# Side-chain variants of an antibody Fv against a phage tail collar protein

The target is a phage tail collar domain-containing protein from Pseudomonadaceae, and the sequence used here may represent a single domain of it. The site consists almost entirely of loops, and the binder is an antibody Fv.

Target sequence: MSKVLEMWEHMPGVEVVYAVSATPPAGWLLCDGSPLTAGTADNLRDLLIANGNPFGVSGADPLLPDRSGESLPYIIKA

Starting Fv: VH: QVQLVQSGAEVKKPGASVKVSCKAFGTILTFFFIHWVRQAPGQGLEWVGWINPDSGETNYAQKFQGRVTMTRDTSISTAYMELSRLRSDDTAVYYCARSTPTRHNLKIWGQGTMVTVSS VL: DIQMTQSPSSVSASVGDRVTIACRASESIDVDLNWYQQRPGKAPQLLIYAAAVLASGVPSRFSGSGSGTDFTLTINSLQPEDFATYYCQQEYSLPLTFGGGTKLEIK

This is the structural model for those sequences.
């Protein structure tokens, strides 16, 4: 159980439903479609750029997935 | 399918108060911010304020400060906006709309509630 | 408060035309600018967020651009269903503020 939770620390880009609250745990971001500027979540940012910005861009910044219309919050590992 | 359903139209006299409800379906109210936006007939959109239904924290546009109160009842998945000391220029359609706590684009809107203030 | 100024206030255009709507902020809002479409008698619908990102389900003929103070919404190859009023809205700071709207009429 604890080894599975520690695996998340090493898996930037994993997206899950977070049915607890709208406040993500440390190391996770809310999937709200925001641009990822340099210096905040660079592991995830670099991964998105390396994979062709699958959720789009704003200028040079990749976007997070936008799940803001869903019934529950979604979070993505940074 | 997430849906915001508002209470019915209201007709009020100047000096009265009105309380509009906004019930959330297919979602959990406390995970998202509820905004109130009004539109006078033939006019543009005007932001009234927001409530964080989890904490009860609010933020009101200064024009409405002292006359508006936003509340919620999480047990029935409903947000409320009450506007007091009504005057004729408060006549408008009042919308509730939903955003995340971190981005304030308004993706999901209620159908609107017409509030008419006439003598 | 950040004031949002839209121009023109109205425009009449034909199906197939390209229409551009401007929105200007009274101070820099970076890219924190959203566009909404409101059809007569309906609630507004989000078209674009972060100045240029299309909301889910929005046709590709819509595009947004700009940063800082000057923003545009462009509709390429105008369709009859695009008859509506369009609003910009900033979310850079509270209070949230909208532009005055641009009414698009289609012949």
């Amino acid at each position: 159980m604890s080894k599975v939770l520690e695996m998340w620390e090493h898996m930037p880009g994993v997206e899950v439903v977070y049915a607890v609250s709208a406040t993500p745990p440390a190391g996770w971001l809310l999937c709200d479609g925001s641009p990822l500027t340099a210096g905040t979540a660079d592991n995830l940012r670099d991964l998105l750029i390396a994979n062709g910005n699958p959720f789009g861009v704003s200028g040079a910044d990749p976007l997070l997935p936008d799940r803001s219309g869903e019934s529950l919050p979604y979070i993505i590992k940074a | 399918q997430v849906q915001l359903v508002q209470s019915g139209a209201e007709v009020k006299k100047p000096g009265a108060s009105v309380k509009v409800s906004c019930k959330a379906f297919g979602t959990i109210l406390t995970f998202f911010f509820i905004h109130w936006v009004r539109q006078a007939p033939g006019q543009g959109l005007e932001w009234v304020g927001w409530i964080n239904p989890d904490s009860g924290e609010t933020n009101y546009a200064q024009k409405f400060q002292g006359r508006v109160t936003m509340t919620r009842d999480t047990s029935i998945s409903t947000a409320y906006m009450e506007l007091s000391r009504l005057r004729s220029d408060d006549t408008a359609v009042y919308y509730c709309a939903r955003s995340t706590p971190t981005r304030h684009n308004l993706k999901i809107w209620g159908q609107g509630t017409m509030v008419t203030v006439s003598s | 408060d950040i004031q949002m100024t839209q121009s023109p206030s109205s425009v009449s255009a034909s199906v197939g035309d390209r229409v551009t709507i401007a929105c200007r902020a009274s101070e820099s809002i970076d890219v924190d600018l959203n566009w909404y479409q409101q059809r007569p008698g309906k609630a507004p619908q989000l078209l674009i967020y972060a100045a240029a990102v299309l909301a889910s389900g929005v046709p590709s003929r819509f595009s947004g651009s700009g940063s800082g103070t000057d923003f545009t919404l462009t509709i390429n190859s105008l369709q009859p269903e695009d008859f509506a009023t369009y609003y910009c809205q900033q979310e850079y700071s509270l209070p949230l503020t909208f532009g005055g709207g641009t009414k698009l009429e289609i012949k």

Residues are numbered sequentially along each chain; binder residues carry the prefix VH or VL, and target residues carry none. In the starting complex, CDR-H1 meets A19 to S21 and S71 to P73, CDR-H3 reaches A22, L30, D32 and the loop from D66 to E70, and VL touches G33, P35 and L63. All structures and outcomes described here are computed from models of the interface, not measured. Each variant is compared with the parent sequence, meaning the best design up to that point.

## VH F31Y

This CDR-H1 edit is predicted to be tolerated, with no clear gain, and is not kept. VH F31 lies against A19, V20, S21, L72 and P73. Tyrosine preserves most of that packing and hydrogen bonds to the backbone of A19 and V20, perhaps only repaying the cost of burying its hydroxyl.

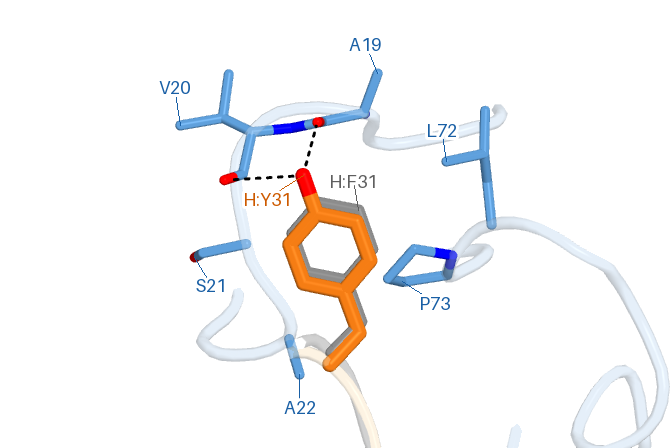
VH F31Y beside A19 to A22, L72 and P73, with the old side chain gray, the new one orange and target residues blue. These views use one predicted model apiece and draw its polar contacts as dashes; a bond that most other predictions lack is treated as absent in the text.

## VL V53Y

Tyrosine here is expected to reduce affinity, so valine stays. VL V53, in CDR-L2, rests on L63, whereas the variant cannot be placed reliably. The ring may be too large, but no contacts are available to confirm this.

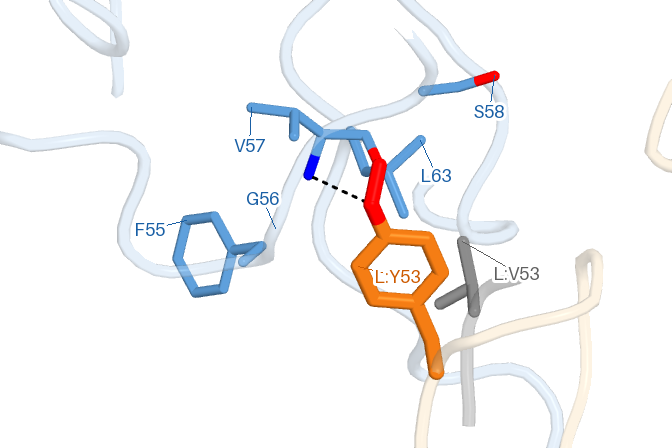
VL V53Y with F55 to S58 and L63.

## VH N105R

The edit is predicted to be advantageous and enters the parent sequence. VH N105, in CDR-H3, has no consistent contact with the target. The longer, positively charged arginine forms a salt bridge with D66 and a hydrogen bond to the D32 backbone, which probably account for the gain. Nearby, VH K107 trades its hydrogen bond to S68 for one to the D66 backbone and settles against S68 and G69, while VH T100 leaves L30 and VL Y49 leaves G33.

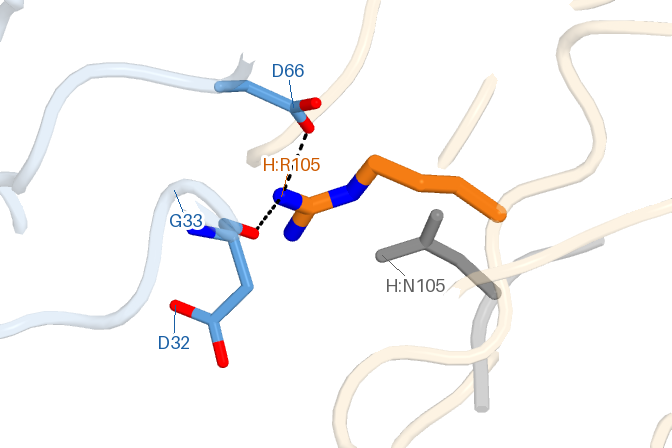
VH N105R with D32, G33 and D66.

## VH R105L + VH I108Y

Together these edits are predicted to be severely damaging, and both are dropped. Leucine cannot reproduce the polar bonds of VH R105 to D32 and D66, and tyrosine adds bulk where VH I108 meets G69. The variant has no dependable modelled arrangement, and the two effects cannot be separated.

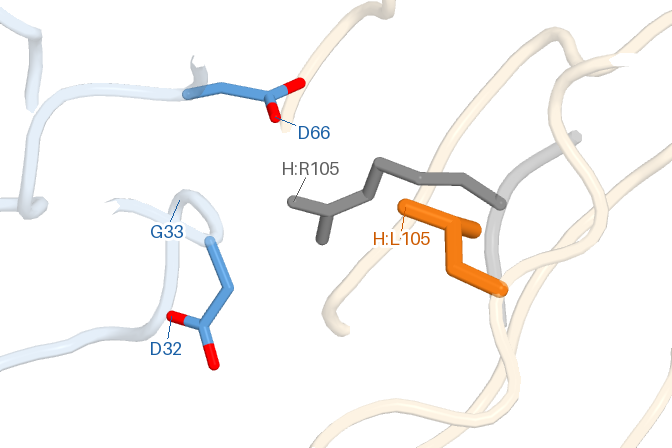
VH R105L with D32, G33 and D66.

## VL A50M

Lower affinity is expected from this CDR-L2 edit, which is set aside. In the parent sequence VL A50 only grazes L63. Methionine packs against both P35 and L63, and VH R103 gains a hydrogen bond to S34, but VL V31 loses touch with S58. The added bulk may disturb the seating of neighbouring residues.

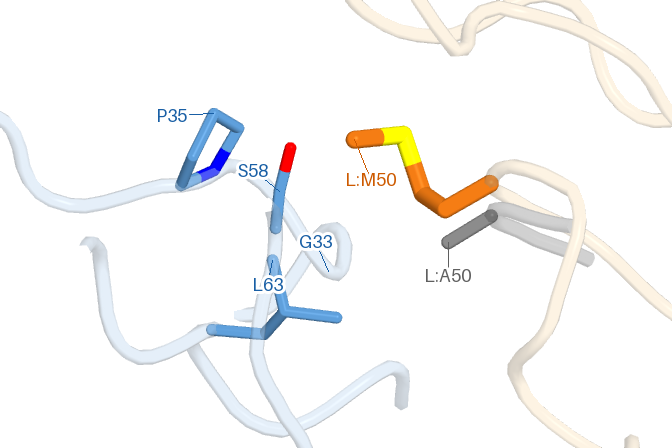
VL A50M with G33, P35, S58 and L63.

## VL V31T

Threonine at this CDR-L1 position is expected to enhance affinity and is carried forward. VL V31 simply rests against S58. Threonine, of nearly the same shape, keeps that contact and adds a hydrogen bond, so its hydroxyl seems a better partner for the serine than a methyl group.

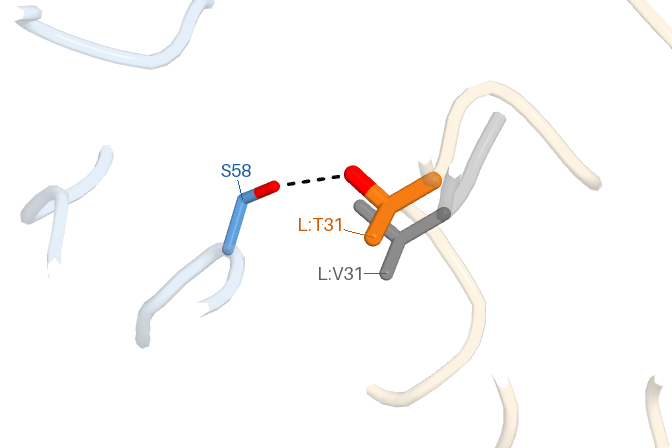
VL V31T with S58.

## VH T102D

This edit is predicted to be damaging, and the parent sequence stands. VH T102, in CDR-H3, hydrogen bonds to D32; aspartate touches L30 but puts a second negative charge beside D32. VH R103 forms a salt bridge with D32 and new hydrogen bonds reach G33 and S34, yet VH R105 loses its salt bridge with D66. Repulsion and the accompanying rearrangement are the likely costs.

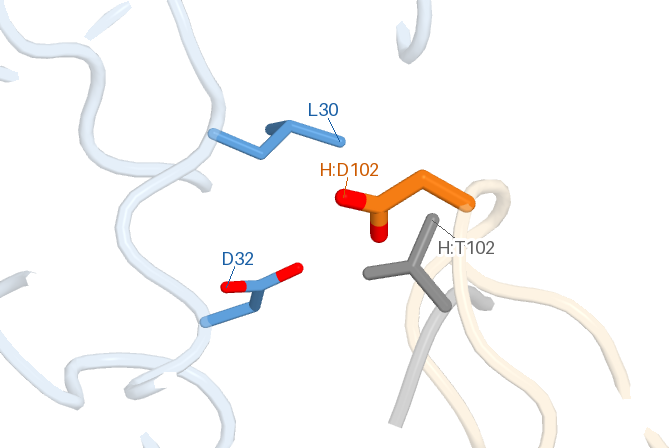
VH T102D with L30 and D32.

## VH T27N + VH K107A

The pair is expected to reduce affinity sharply and is not retained. In CDR-H1, asparagine still touches S71 but lacks the hydrogen bond that VH T27 makes to its backbone. In CDR-H3, alanine gives up the salt bridge and backbone hydrogen bond from VH K107 to D66, and scarcely reaches S68 and G69. VH F32 also parts from L72. Both edits remove polar anchors, so neither can be blamed alone.

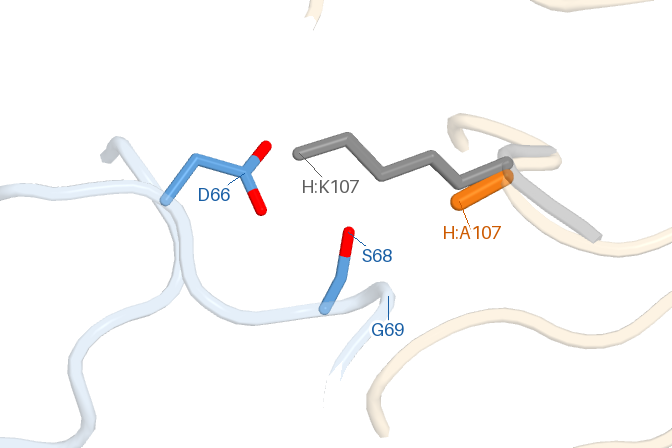
VH K107A with D66, S68 and G69.

## VH R105Y + VL A50M

This combination is predicted to be highly damaging and is discarded. Tyrosine keeps the bond to the D32 backbone but offers D66 a neutral hydrogen bond and packing in place of a salt bridge. Methionine reaches P35, while VH F32 loses S71 and L72 and VH K107 loses its bond to the D66 backbone. VL A50M alone costs less in an earlier parent sequence, which suggests that removing the charge adds to the harm.

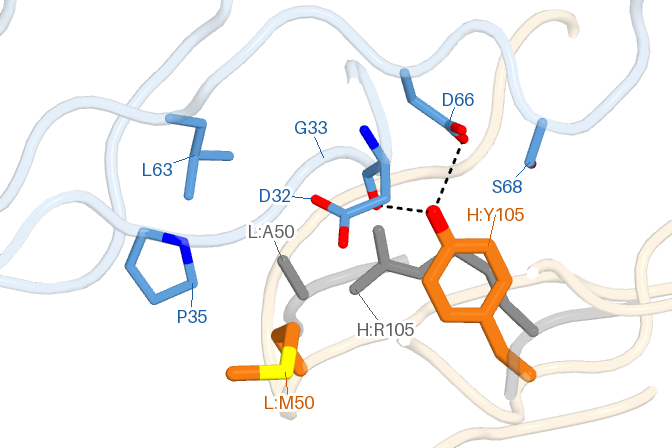
VH R105Y + VL A50M with D32, P35, L63 and D66.

## VH G26M

Methionine is predicted to be tolerated, with no benefit, so glycine remains. Both residues only brush S71 from this CDR-H1 position, and the added side chain apparently finds nothing to engage.

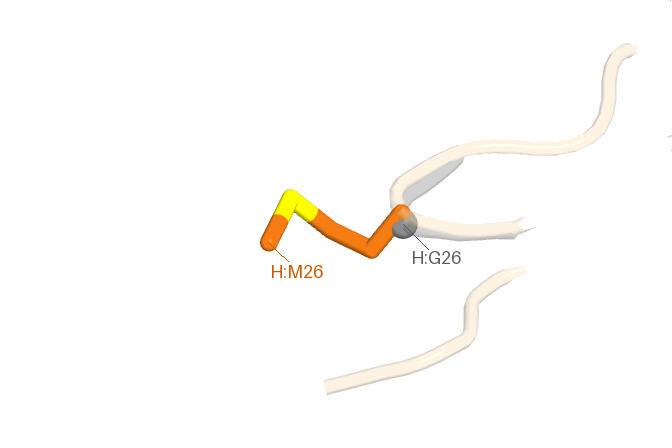
VH G26M, with no target residue near enough to be drawn.

## VH T27Y

A reduction in affinity is expected, and threonine is kept. Like asparagine, tyrosine touches S71 without bonding to its backbone. VH I28 also loses L72, and VH F32 loses both S71 and L72, suggesting that the short threonine hydrogen bond helps hold CDR-H1 against this loop.

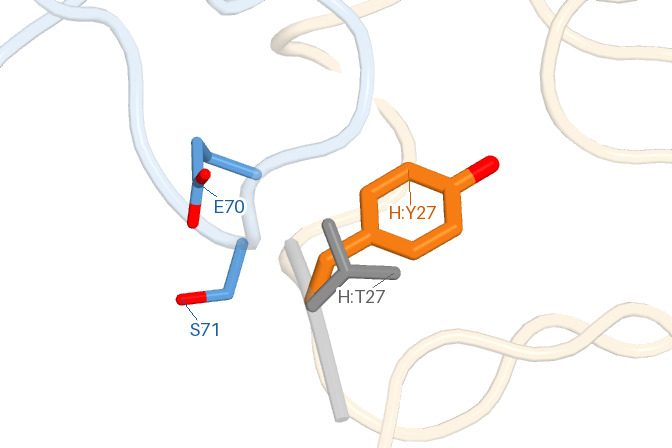
VH T27Y with E70 and S71.

## VH F32N + VH R98N

The double edit is predicted to be severely damaging and goes no further. VH F32 covers S71 and L72, and VH R98 hydrogen bonds to the backbone of S68 and E70. Asparagine has neither the aromatic surface of one nor the reach of the other, but the modelled complex is too uncertain to show which loss matters.

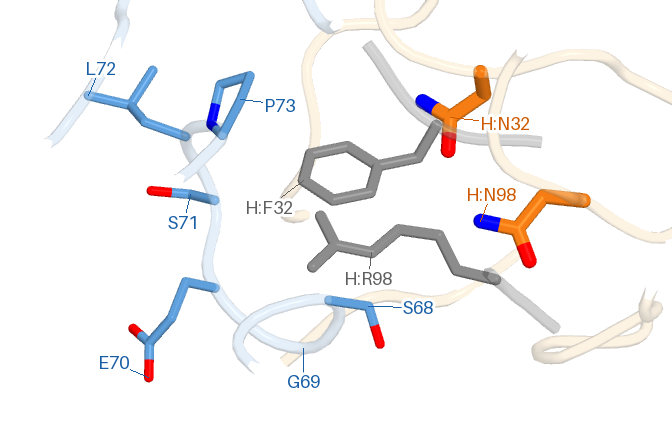
VH F32N + VH R98N with S68 to P73.

## VH F31T + VH P101I

These edits are expected to reduce affinity greatly, leaving the parent sequence unchanged. Threonine removes the ring that spans A19 to S21, L72 and P73, and isoleucine replaces a proline that touches A22 and may stiffen CDR-H3. No reliable geometry emerges, so either change could be responsible.

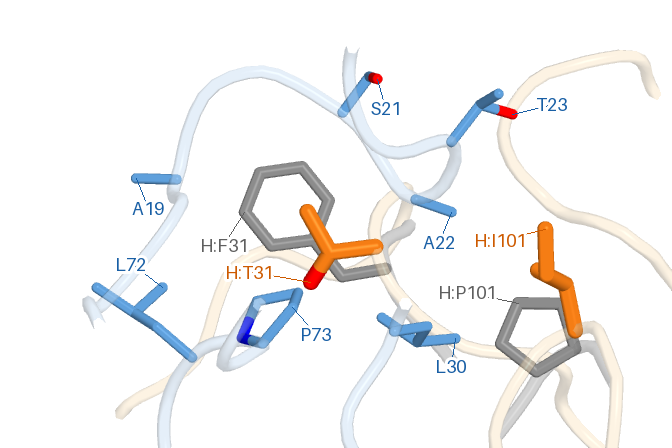
VH F31T + VH P101I with A19, S21, A22, L30, L72 and P73.

## VH F31R + VH T100G

This pair is predicted to be advantageous, and both edits join the parent sequence. Arginine retains packing on S21 and P73, gives up L72, and hydrogen bonds to the backbone of A19 and V20. Glycine sheds the contact of VH T100 with D32 and most of that with S68, while VH F32 gains S68 and VH P101 gains L30. The room or flexibility of glycine may let these neighbours settle closer. Neither edit is isolated, and VH F31Y bonds to the same backbone without benefit, so those bonds are not a sufficient explanation.

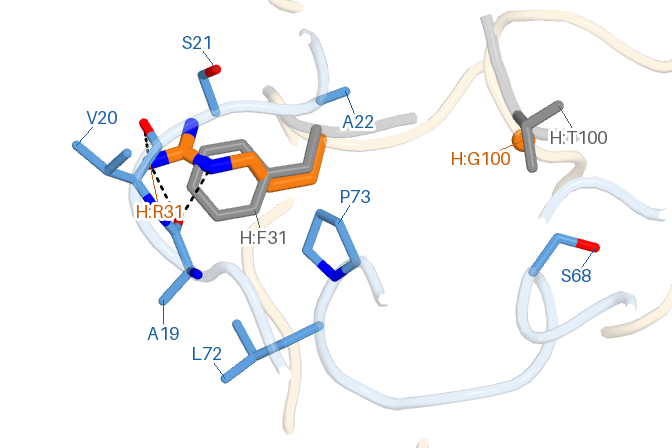
VH F31R + VH T100G with A19 to A22, S68, L72 and P73.

## VL Y49K

Lysine at this framework position is predicted to be damaging and is not adopted. VL Y49 now lies against D66. Lysine keeps that contact and adds a salt bridge, but VH R105 loses its bond to the D32 backbone. Since D66 already pairs with VH R105 and VH K107, a further positive charge may crowd the arrangement.

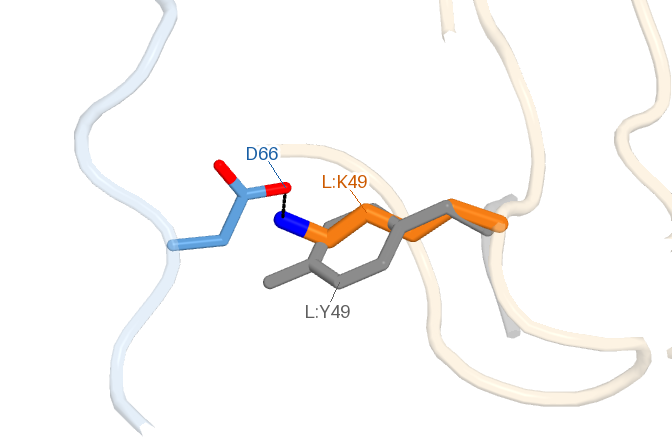
VL Y49K with D66.

## VL T31S

Predicted affinity is essentially unchanged, and threonine stays. Serine makes only marginal contact with S58, to which VL T31 hydrogen bonds. The contacts do not explain this tolerance, and they caution against crediting the gain from VL V31T to that bond alone.

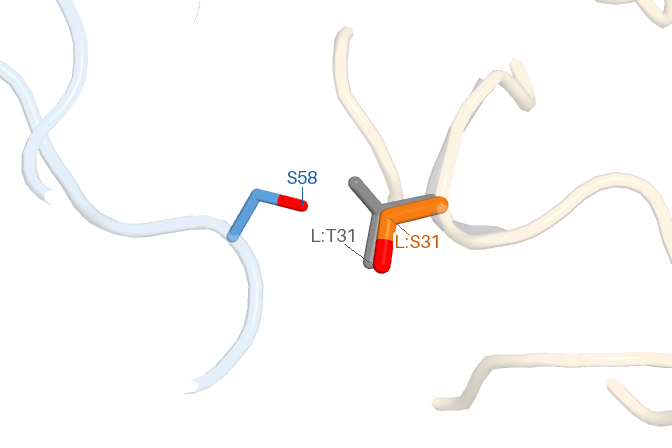
VL T31S with S58.

## VH R31W + VL Y49H

A large reduction in affinity is expected, so neither edit is kept. Tryptophan lies against V20, S21, L72 and P73 but lacks the backbone hydrogen bonds of VH R31. Histidine hardly reaches D66, and VH T27 loses its packing on S71. The cost may arise on either chain or on both.

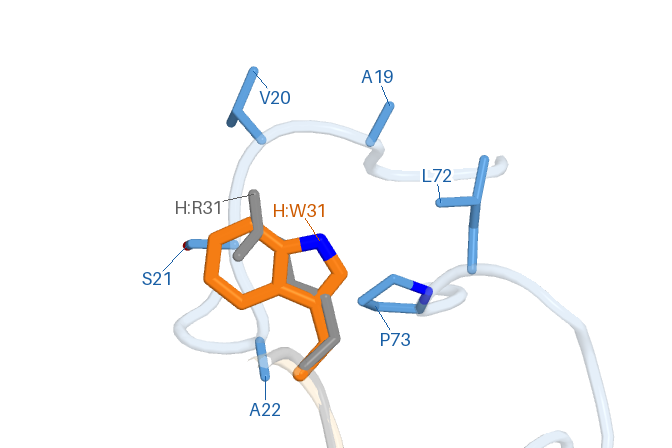
VH R31W with A19 to A22, L72 and P73.

## VL A50L

Leucine is predicted to be damaging, and alanine is retained. It turns a glancing contact with L63 into full packing, and VL V53 also gains L63. However, VL Y49 leaves D66 and VH K107 loses its bond to the D66 backbone. As with methionine, local packing seems to come at the expense of contacts elsewhere.

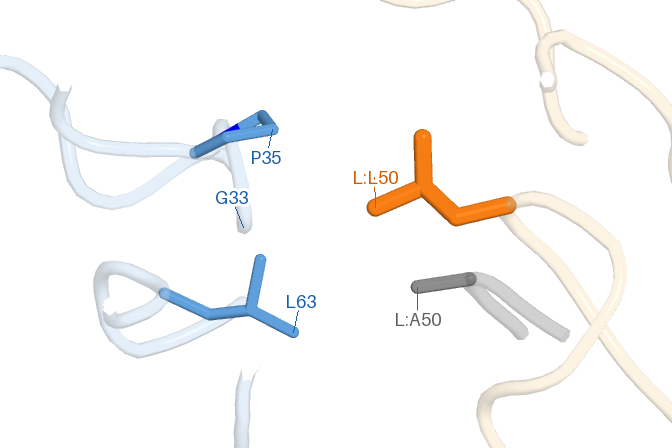
VL A50L with G33, P35 and L63.

## VH F31R + VH T100G + VH N105R + VL V31T

The best design carries these four edits. It is predicted to be far better than the starting Fv, and its interface is modelled with confidence.

Final Fv: VH: QVQLVQSGAEVKKPGASVKVSCKAFGTILTRFFIHWVRQAPGQGLEWVGWINPDSGETNYAQKFQGRVTMTRDTSISTAYMELSRLRSDDTAVYYCARSGPTRHRLKIWGQGTMVTVSS VL: DIQMTQSPSSVSASVGDRVTIACRASESIDTDLNWYQQRPGKAPQLLIYAAAVLASGVPSRFSGSGSGTDFTLTINSLQPEDFATYYCQQEYSLPLTFGGGTKLEIK

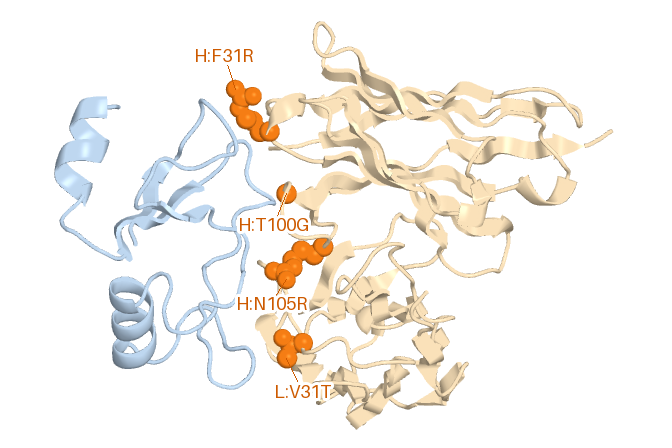
The whole final complex, with the target pale blue, the binder pale orange and side chains that differ from the start as orange spheres.

The predictions favor a CDR-H3 that complements the acidic D32 and D66, with long, positive side chains at VH 105 and VH 107 and a neutral hydrogen-bonding residue at VH 102. Along S68 to L72, they favor a small hydroxyl-bearing residue at VH 27, together with the ring of VH F32 and the backbone bonds of VH R98, although those two are tested only jointly. Arginine at VH 31, reaching the backbone of A19 and V20, is favored in combination with glycine at VH 100. On VL, the preference is for a small polar residue at position 31, tyrosine at 49, and compact side chains at 50 and 53.

The changes to avoid, by the same predictions, are a negative charge beside D32, removal of the positive charges on D66, a further one from VL 49, and extra bulk facing P35 and L63.